Scientist: The target is the DRTGG domain-containing protein from Eubacteriales Family XIII. Incertae Sedis.

Its sequence is MTLLEINSIIEGKILTKNPDLNLELINAFSSDVISHIVTYASDKSILITAVYNPQILKTAEMKGVQCVILIGIYEPEPSLITLANSLGITLLRSTFSMYVTCGKLYSRGLQGAF

The starting minibinder is SSEEEEILEEMAETLDTIITILARLYKAVKNSGKDDDPVFRKAKKFLEYVISPLMELGMEVEERLERVRRAQ

Backbone model:
Amino acid sequence: MTLLEINSIIEGKILTKNPDLNLELINAFSSDVISHIVTYASDKSILITAVYNPQILKTAEMKGVQCVILIGIYEPEPSLITLANSLGITLLRSTFSMYVTCGKLYSRGLQGAF
Amino acid sequence: SSEEEEILEEMAETLDTIITILARLYKAVKNSGKDDDPVFRKAKKFLEYVISPLMELGMEVEERLERVRRAQ
């Protein structure tokens, strides 16, 4: 599933510059807990989270995650977007809840990381 | 207090430095492709185990720092 398809499914907003719309993602992992992300996320995973903290992006980068979906209606601080750009992570925002965002992607065939 | 703020700032900076160094090592181990080697596998798991609580502590320190700054 491409980044473009994912953003369309979640009716999302791309927050970062120069997204690779053809980037291929094979599974998703949703969590707000750093230790779970460190354990279970991988290179081709989308990370879905409600946590707007730089540590989420640093964790994602460490695991090789290239796409993060932020849950909620909040605009992230500009510094978070700048960090995502500098780490090469595409940051998407979904205004749907965690469950609905996950459900929309899962129903279209995006597998869980486990 | 301004003393508490200064301590929290130092903690945040030091934790960020430690995490950056450990994450760089983790990426080297992960990107080596040596997951079948017992030493490399153990190193990868150990770094995951150590980095996670450091990142969580860093988040807690940043949250406390925000509260201290807003209370002034």

All structures and binding effects here are predicted, not measured.

Binder Y26, on helix 1, rests against target M62 and K63 and hydrogen-bonds to that lysine. Is the variant with Y to D at position 26 a stronger binder than the starting design?

Colleague: No, it is predicted to be weaker, and it has no reliable docked position. Aspartate probably cannot replace the ring's packing or reach as far as its hydroxyl.

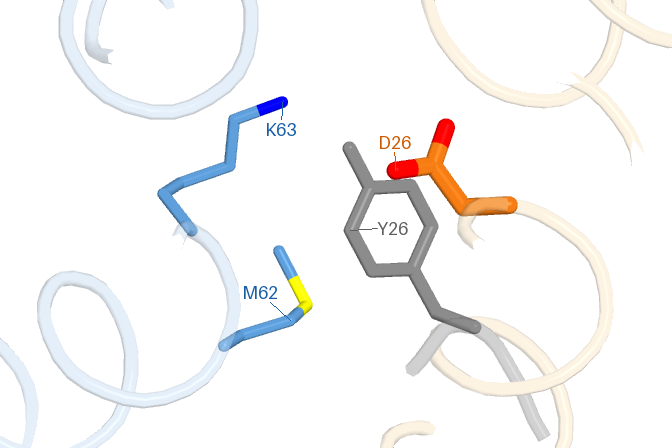
Y to D at position 26, with the old side chain gray, the new one orange and target M62 and K63 blue. These views use one predicted model apiece and draw its polar contacts as dashes; the discussion ignores those that don't recur across predictions.

Scientist: Binder K30 forms a salt bridge with target D43 and leans on target K63. Is the variant with K to Y at position 30 a stronger binder?

Colleague: No, it's a weaker binder in the prediction. Its placement is uncertain, but losing the positive charge opposite the target's aspartate is a plausible cause.

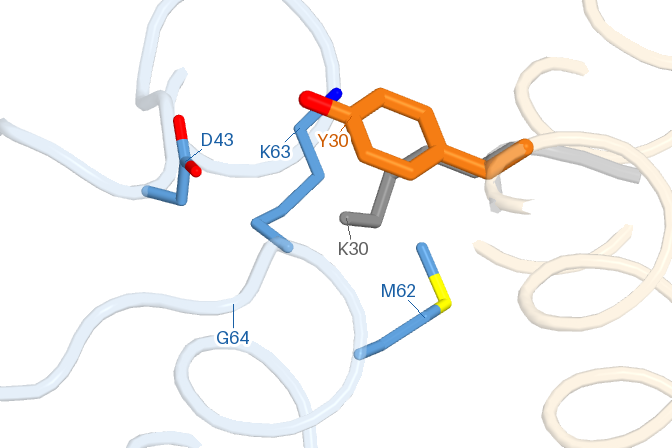
K to Y at position 30, near target D43, M62, K63 and G64.

Scientist: On helix 2, binder S52 sits against target S35. Will S to Y at position 52 let the binder engage the target more strongly?

Colleague: No, less strongly, as modelled. No dependable arrangement of the complex emerges. A large ring may not fit where the small serine meets the target.

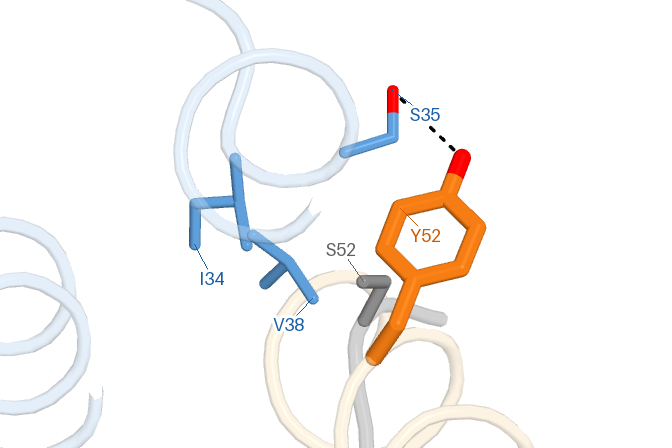
S to Y at position 52, near target I34, S35 and V38.

Scientist: Binder K27 touches target E61 and M62, making a salt bridge with the glutamate. Is it true that K to Y at position 27, together with S to Y at position 52 opposite target S35, would leave binding unaffected?

Colleague: No, predicted binding would drop, again without a trustworthy placement. Tyrosine at 52 is already unfavorable alone, so the cost of removing the salt bridge is unclear. The starting design stays.

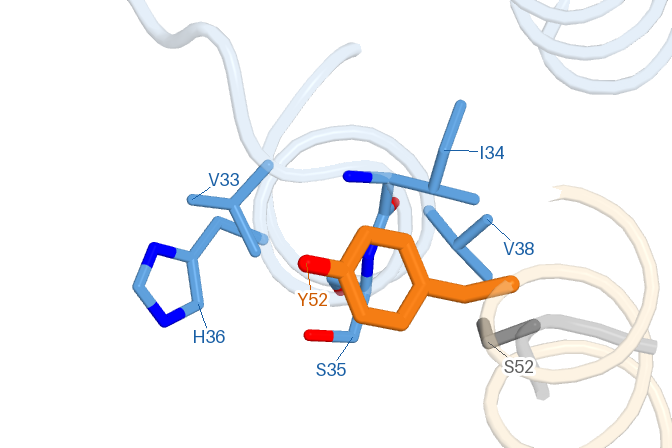
S to Y at position 52, with the variant laid onto the earlier design's pose, near target I34, S35 and V38.

Scientist: Binder G58, in helix 2, only grazes target Q55. Is binding better after G to A at position 58, or not?

Colleague: Better, yes, by prediction, and this becomes the best design so far. The added methyl group settles against target Q55. Alanine also favors a helix more than glycine does, so it may both fill a small gap and steady the backbone.

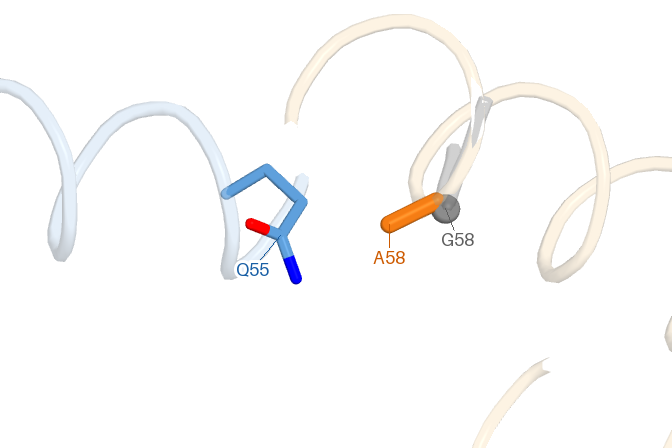
G to A at position 58, beside target Q55.

Scientist: Binder M55 lies against target I34 and T59, binder E60 has no lasting contact, and binder E62 brushes target N53 and Q55. Is the variant with M to L at position 55, E to A at position 60 and E to D at position 62 a stronger binder than the best design so far?

Colleague: Yes, it is predicted to be far stronger, and all three swaps carry forward. The leucine keeps the methionine's partners, the alanine makes no steady contact, and the aspartate hydrogen-bonds to target Q55. Leucine may fill the same space with less flexibility, and the shorter acid may be better placed, but the credit cannot be divided.

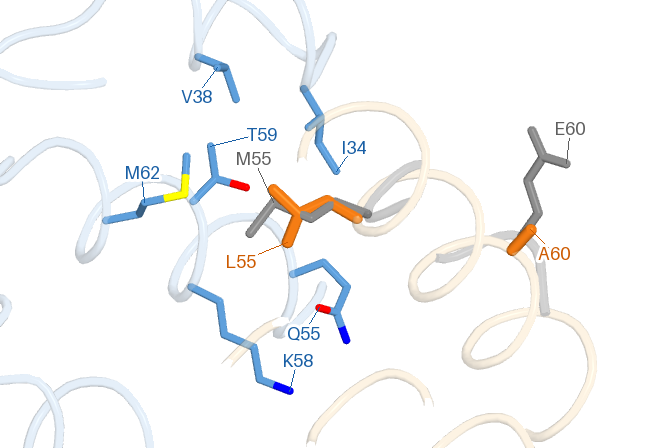
M to L at position 55 and E to A at position 60, with target I34, T59 and neighboring residues.

Scientist: Binder D16, on helix 1, forms a salt bridge with target K58. Is the variant with D to L at position 16 a stronger binder?

Colleague: No, it's computed to be a much weaker binder. Leucine still touches target K58 but cannot pair with its charge, which suggests that contact alone is not enough here.

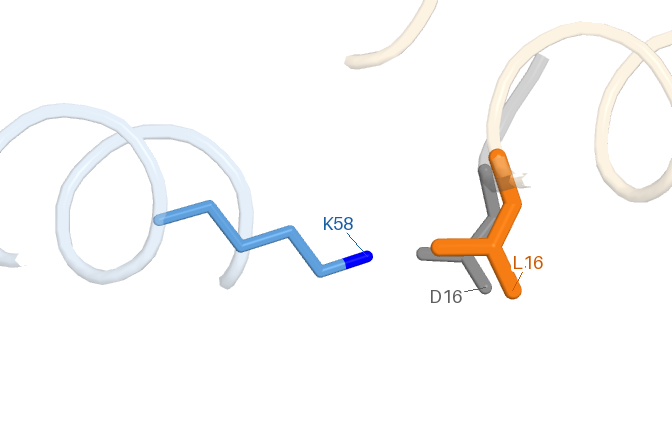
D to L at position 16, beside target K58.

Scientist: Binder I51 rests on target M62, and binder S52 on target S35. Will I to L at position 51 and S to T at position 52 let the binder engage the target more strongly?

Colleague: Yes, more strongly in the prediction, and both are kept. Each retains its partner, while binder L55 now also reaches target M62. These modest changes of shape may tighten the fit, though neither is tested alone. Position 52 appears to accommodate threonine more readily than tyrosine.

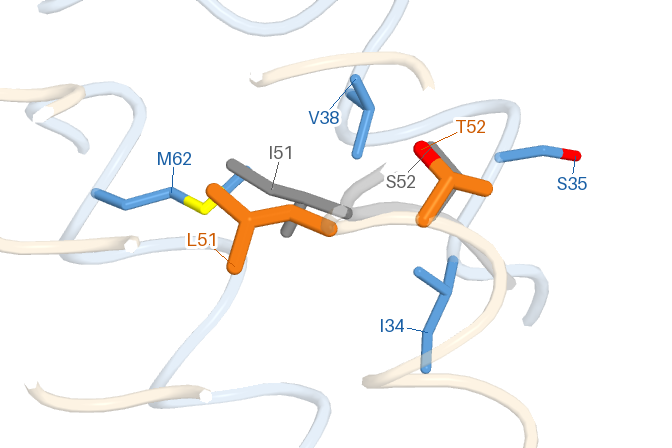
I to L at position 51 and S to T at position 52, near target I34, S35, V38 and M62.

Scientist: Binder I19 skims target Q55, binder K27 pairs with target E61 and touches target M62, and binder E56 lies on target I34. Is it true that I to L at position 19, K to R at position 27 and E to Q at position 56 would leave binding unaffected?

Colleague: No, predicted binding would drop sharply. The leucine and glutamine keep the earlier contacts. Arginine preserves the salt bridge but no longer nestles against target E61 and M62, and binder L55 loses target M62 too. Looser packing around that methionine may contribute, though no single swap can be blamed.

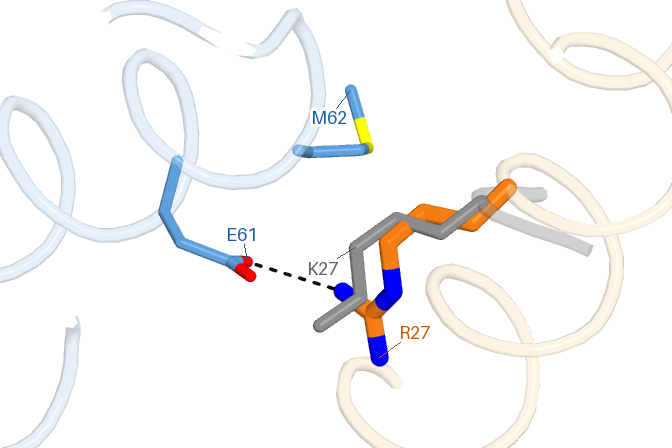
K to R at position 27, beside target E61 and M62.

Scientist: Binder D16 still pairs with target K58, and binder E56 still meets target I34. Is binding better after D to E at position 16 and E to W at position 56, or not?

Colleague: Not. It's modelled as far worse. The glutamate keeps the salt bridge, while the tryptophan finds no steady contact. Losing the packing on target I34 could be responsible, as could a less comfortable fit for the longer acid.

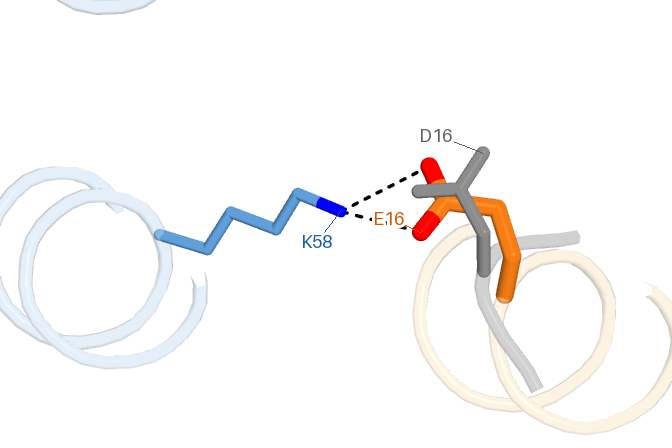
D to E at position 16, beside target K58.

Scientist: Binder A58 sits against target Q55. Is the variant with A to N at position 58 a stronger binder than the best design so far?

Colleague: No, weaker, according to the prediction. Asparagine also touches target Q55, so the contacts don't explain the drop. Like glycine, it favors helices less than alanine does, which could account for both ranking lower.

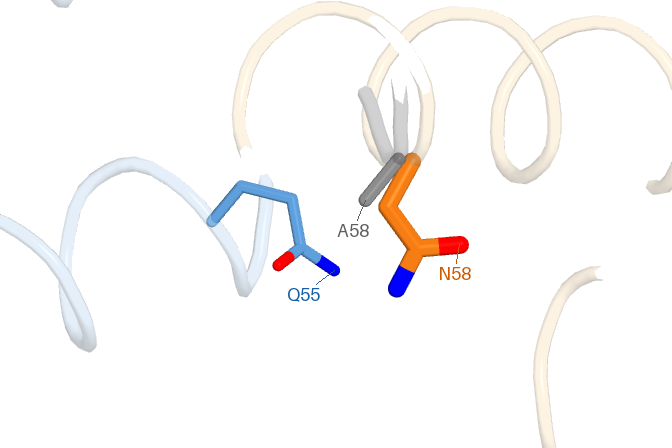
A to N at position 58, beside target Q55.

Scientist: Binder A23 only just reaches target M62, while binder N31 and Y49 have no steady contact. Is the variant with A to I at position 23, N to Y at position 31 and Y to R at position 49 a stronger binder?

Colleague: Yes, it is predicted to be stronger, and becomes the best design so far. The isoleucine lies against target K58 and M62, the tyrosine hydrogen-bonds to target D43, and the arginine has no lasting partner. Binder K30 gains a hydrogen bond to the backbone of target K63. In exchange, binder Y26 and K30 lose their packing on that lysine, and binder K27 loses target M62. The longer reach at 23 and 31 plausibly outweighs those losses, but no swap is isolated.

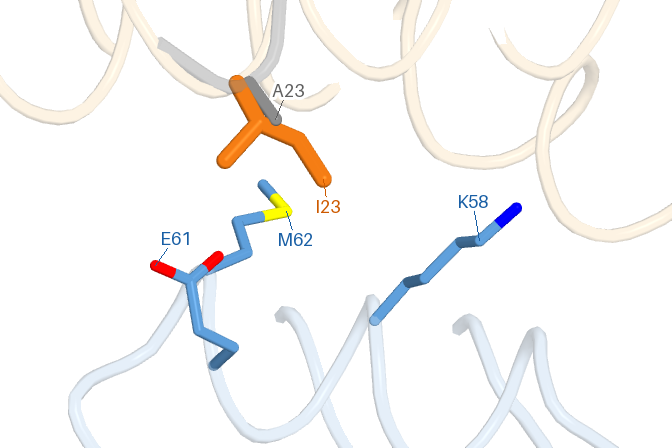
A to I at position 23, near target K58, E61 and M62.

Scientist: Binder I7, early in helix 1, makes no steady target contact. Will I to V at position 7 let the binder engage the target more strongly?

Colleague: No, about as strongly, as computed. Valine makes no steady contact either, so the trim probably leaves the interface alone. Isoleucine stays.

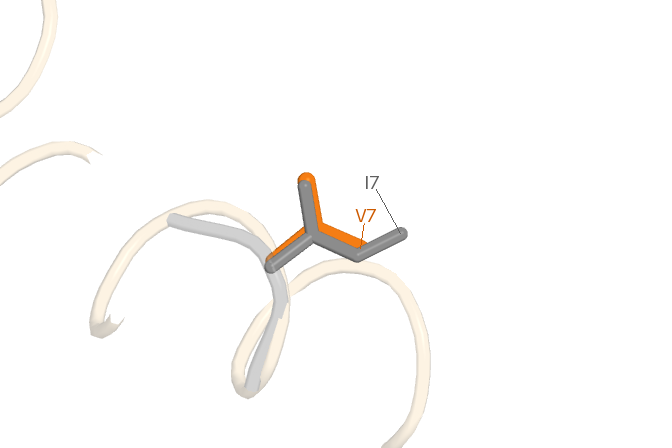
I to V at position 7, with no target residue close enough to draw.

Scientist: Binder L51 touches target M62, binder L55 touches target I34 and T59, and binder E56 also meets target I34. Is it true that L to Q at position 51, L to F at position 55 and E to R at position 56 would leave binding unaffected?

Colleague: No, binding is expected to fall steeply, and the binder cannot be placed reliably. Added polarity, extra bulk and a reversed charge arrive together at a largely hydrophobic patch, and any of them might disrupt it.

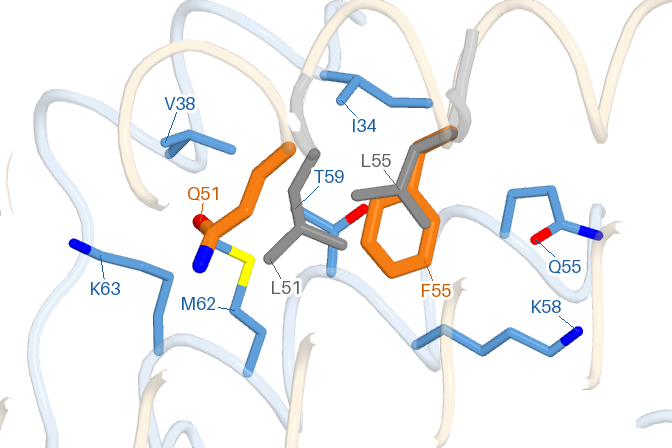
L to Q at position 51 and L to F at position 55, with the variant laid onto the earlier design's pose, near target I34, T59 and M62.

Scientist: Binder Y26 rests on target M62 and hydrogen-bonds to target K63, while binder A58 meets target Q55. Is binding better after Y to V at position 26 and A to L at position 58, or not?

Colleague: Not. It's much worse in the prediction. Valine hardly reaches target M62 and loses the hydrogen bond, while leucine still contacts target Q55. This agrees with the earlier cost of removing the tyrosine, although the larger residue at 58 may also hurt.

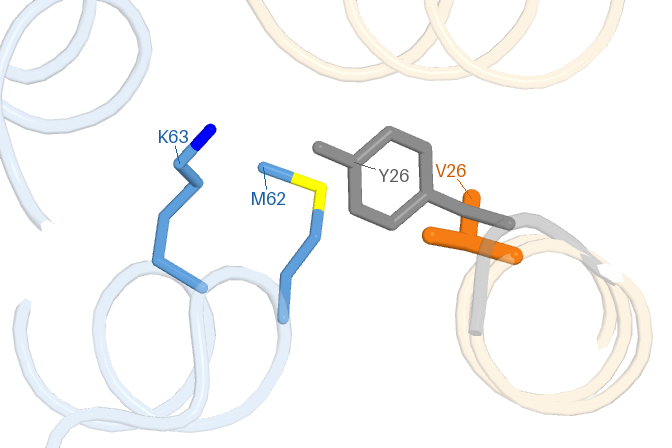
Y to V at position 26, beside target M62 and K63.

Scientist: Binder E6, on helix 1, has no regular partner on the target. Is the variant with E to R at position 6 a stronger binder than the best design so far?

Colleague: No, the two are predicted to be about equivalent, and the swap is not kept. Arginine finds no partner either, so the charge is probably too remote to matter.

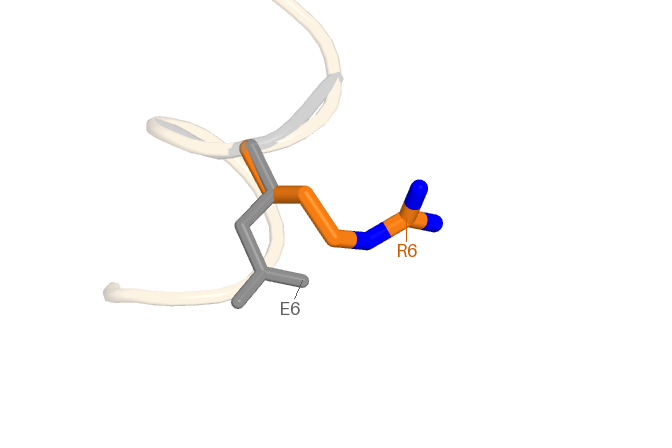
E to R at position 6, with no target residue close enough to draw.

Scientist: Binder E56 touches target I34, and binder M59 nestles among target I34, N53, Q55 and I56. Is the variant with E to S at position 56 and M to W at position 59 a stronger binder?

Colleague: No, it's a weaker binder as modelled. Serine merely grazes target I34, whereas tryptophan keeps the methionine's partners and adds target D32 and V51. The rigid ring may fit awkwardly despite touching more, or the loss at 56 may outweigh any gain.

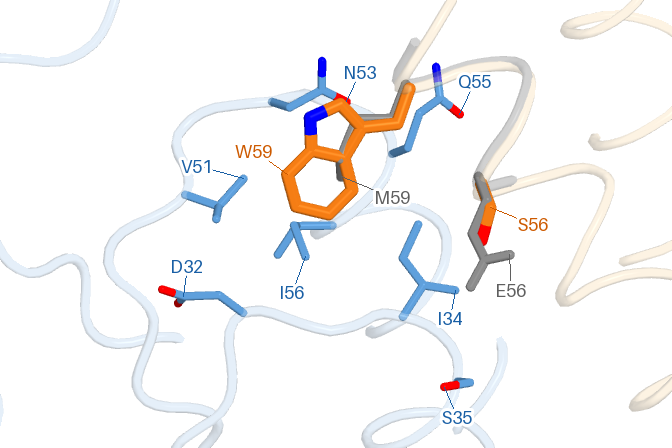
E to S at position 56 and M to W at position 59, near target D32, I34, V51, N53, Q55 and I56.

Scientist: Binder Y26 contacts target M62 and K63, binder K30 bonds to target D43 and the backbone of target K63, and binder M59 lies among target I34, N53, Q55 and I56. Will Y to Q at position 26, K to Q at position 30 and M to T at position 59 let the binder engage the target more strongly?

Colleague: No, far less strongly, by prediction. Binder Q26 only brushes target M62, binder Q30 has no steady contact, and binder T59 scarcely reaches target I34, N53 and Q55. Binder I23 shifts from target M62 to target E61, while binder E48 picks up target M62. Weakening several anchors together probably explains the loss.

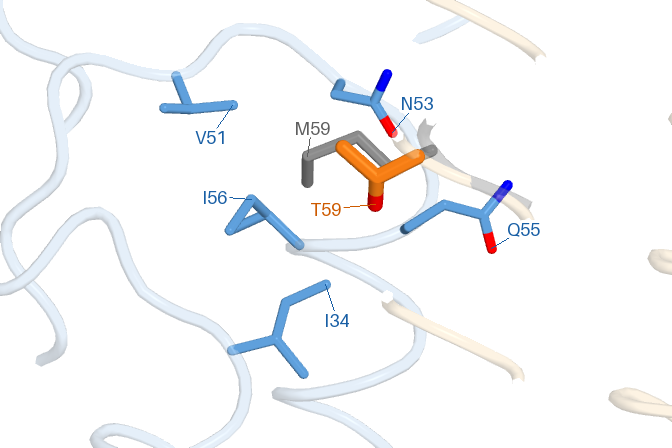
M to T at position 59, near target I34, V51, N53, Q55 and I56.

Scientist: Which design is best overall?

Colleague: The one carrying I23, Y31, R49, L51, T52, L55, A58, A60 and D62, which is predicted to bind far better than the start.

Its sequence is SSEEEEILEEMAETLDTIITILIRLYKAVKYSGKDDDPVFRKAKKFLERVLTPLLELAMAVDERLERVRRAQ

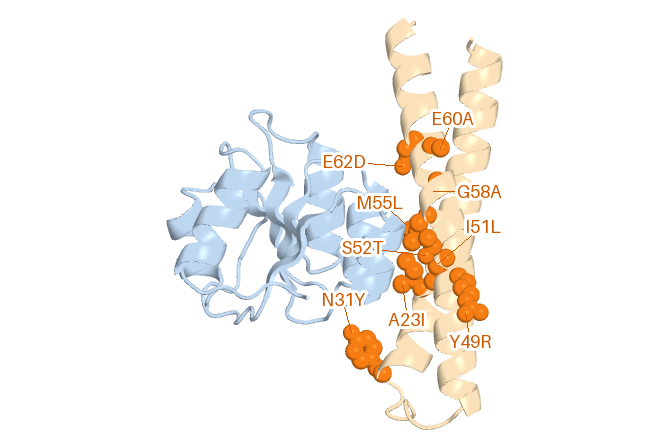
The whole final complex, with the target pale blue, the binder pale orange and side chains that differ from the start as orange spheres.

Scientist: What does this target want from a binder?

Colleague: The predictions favor a hydrophobic center with polar partners around it. Binder I23, Y26 and L51 surround target M62, while binder L55 and M59 cover the patch around target I34, flanked by binder E56. Small side chains suit binder positions 52 and 58, with threonine facing target S35 and alanine facing target Q55.

Around that center, they favor acids at binder positions 16 and 48 for target K58 and K63, and lysines at 27 and 30 for target E61 and D43. Hydrogen bonds link binder Y26 to target K63, binder Y31 to target D43, and binder D62 to target N53 and Q55. Several of these choices are tested only in groups, and position 48 is never varied.

The predictions argue against removing the charge at binder positions 16 or 30, replacing the tyrosine at 26, or putting a large ring at 52 or a poor helix former at 58. Variants with aromatics at 55, 56 or 59 also fare worse, though always alongside other swaps.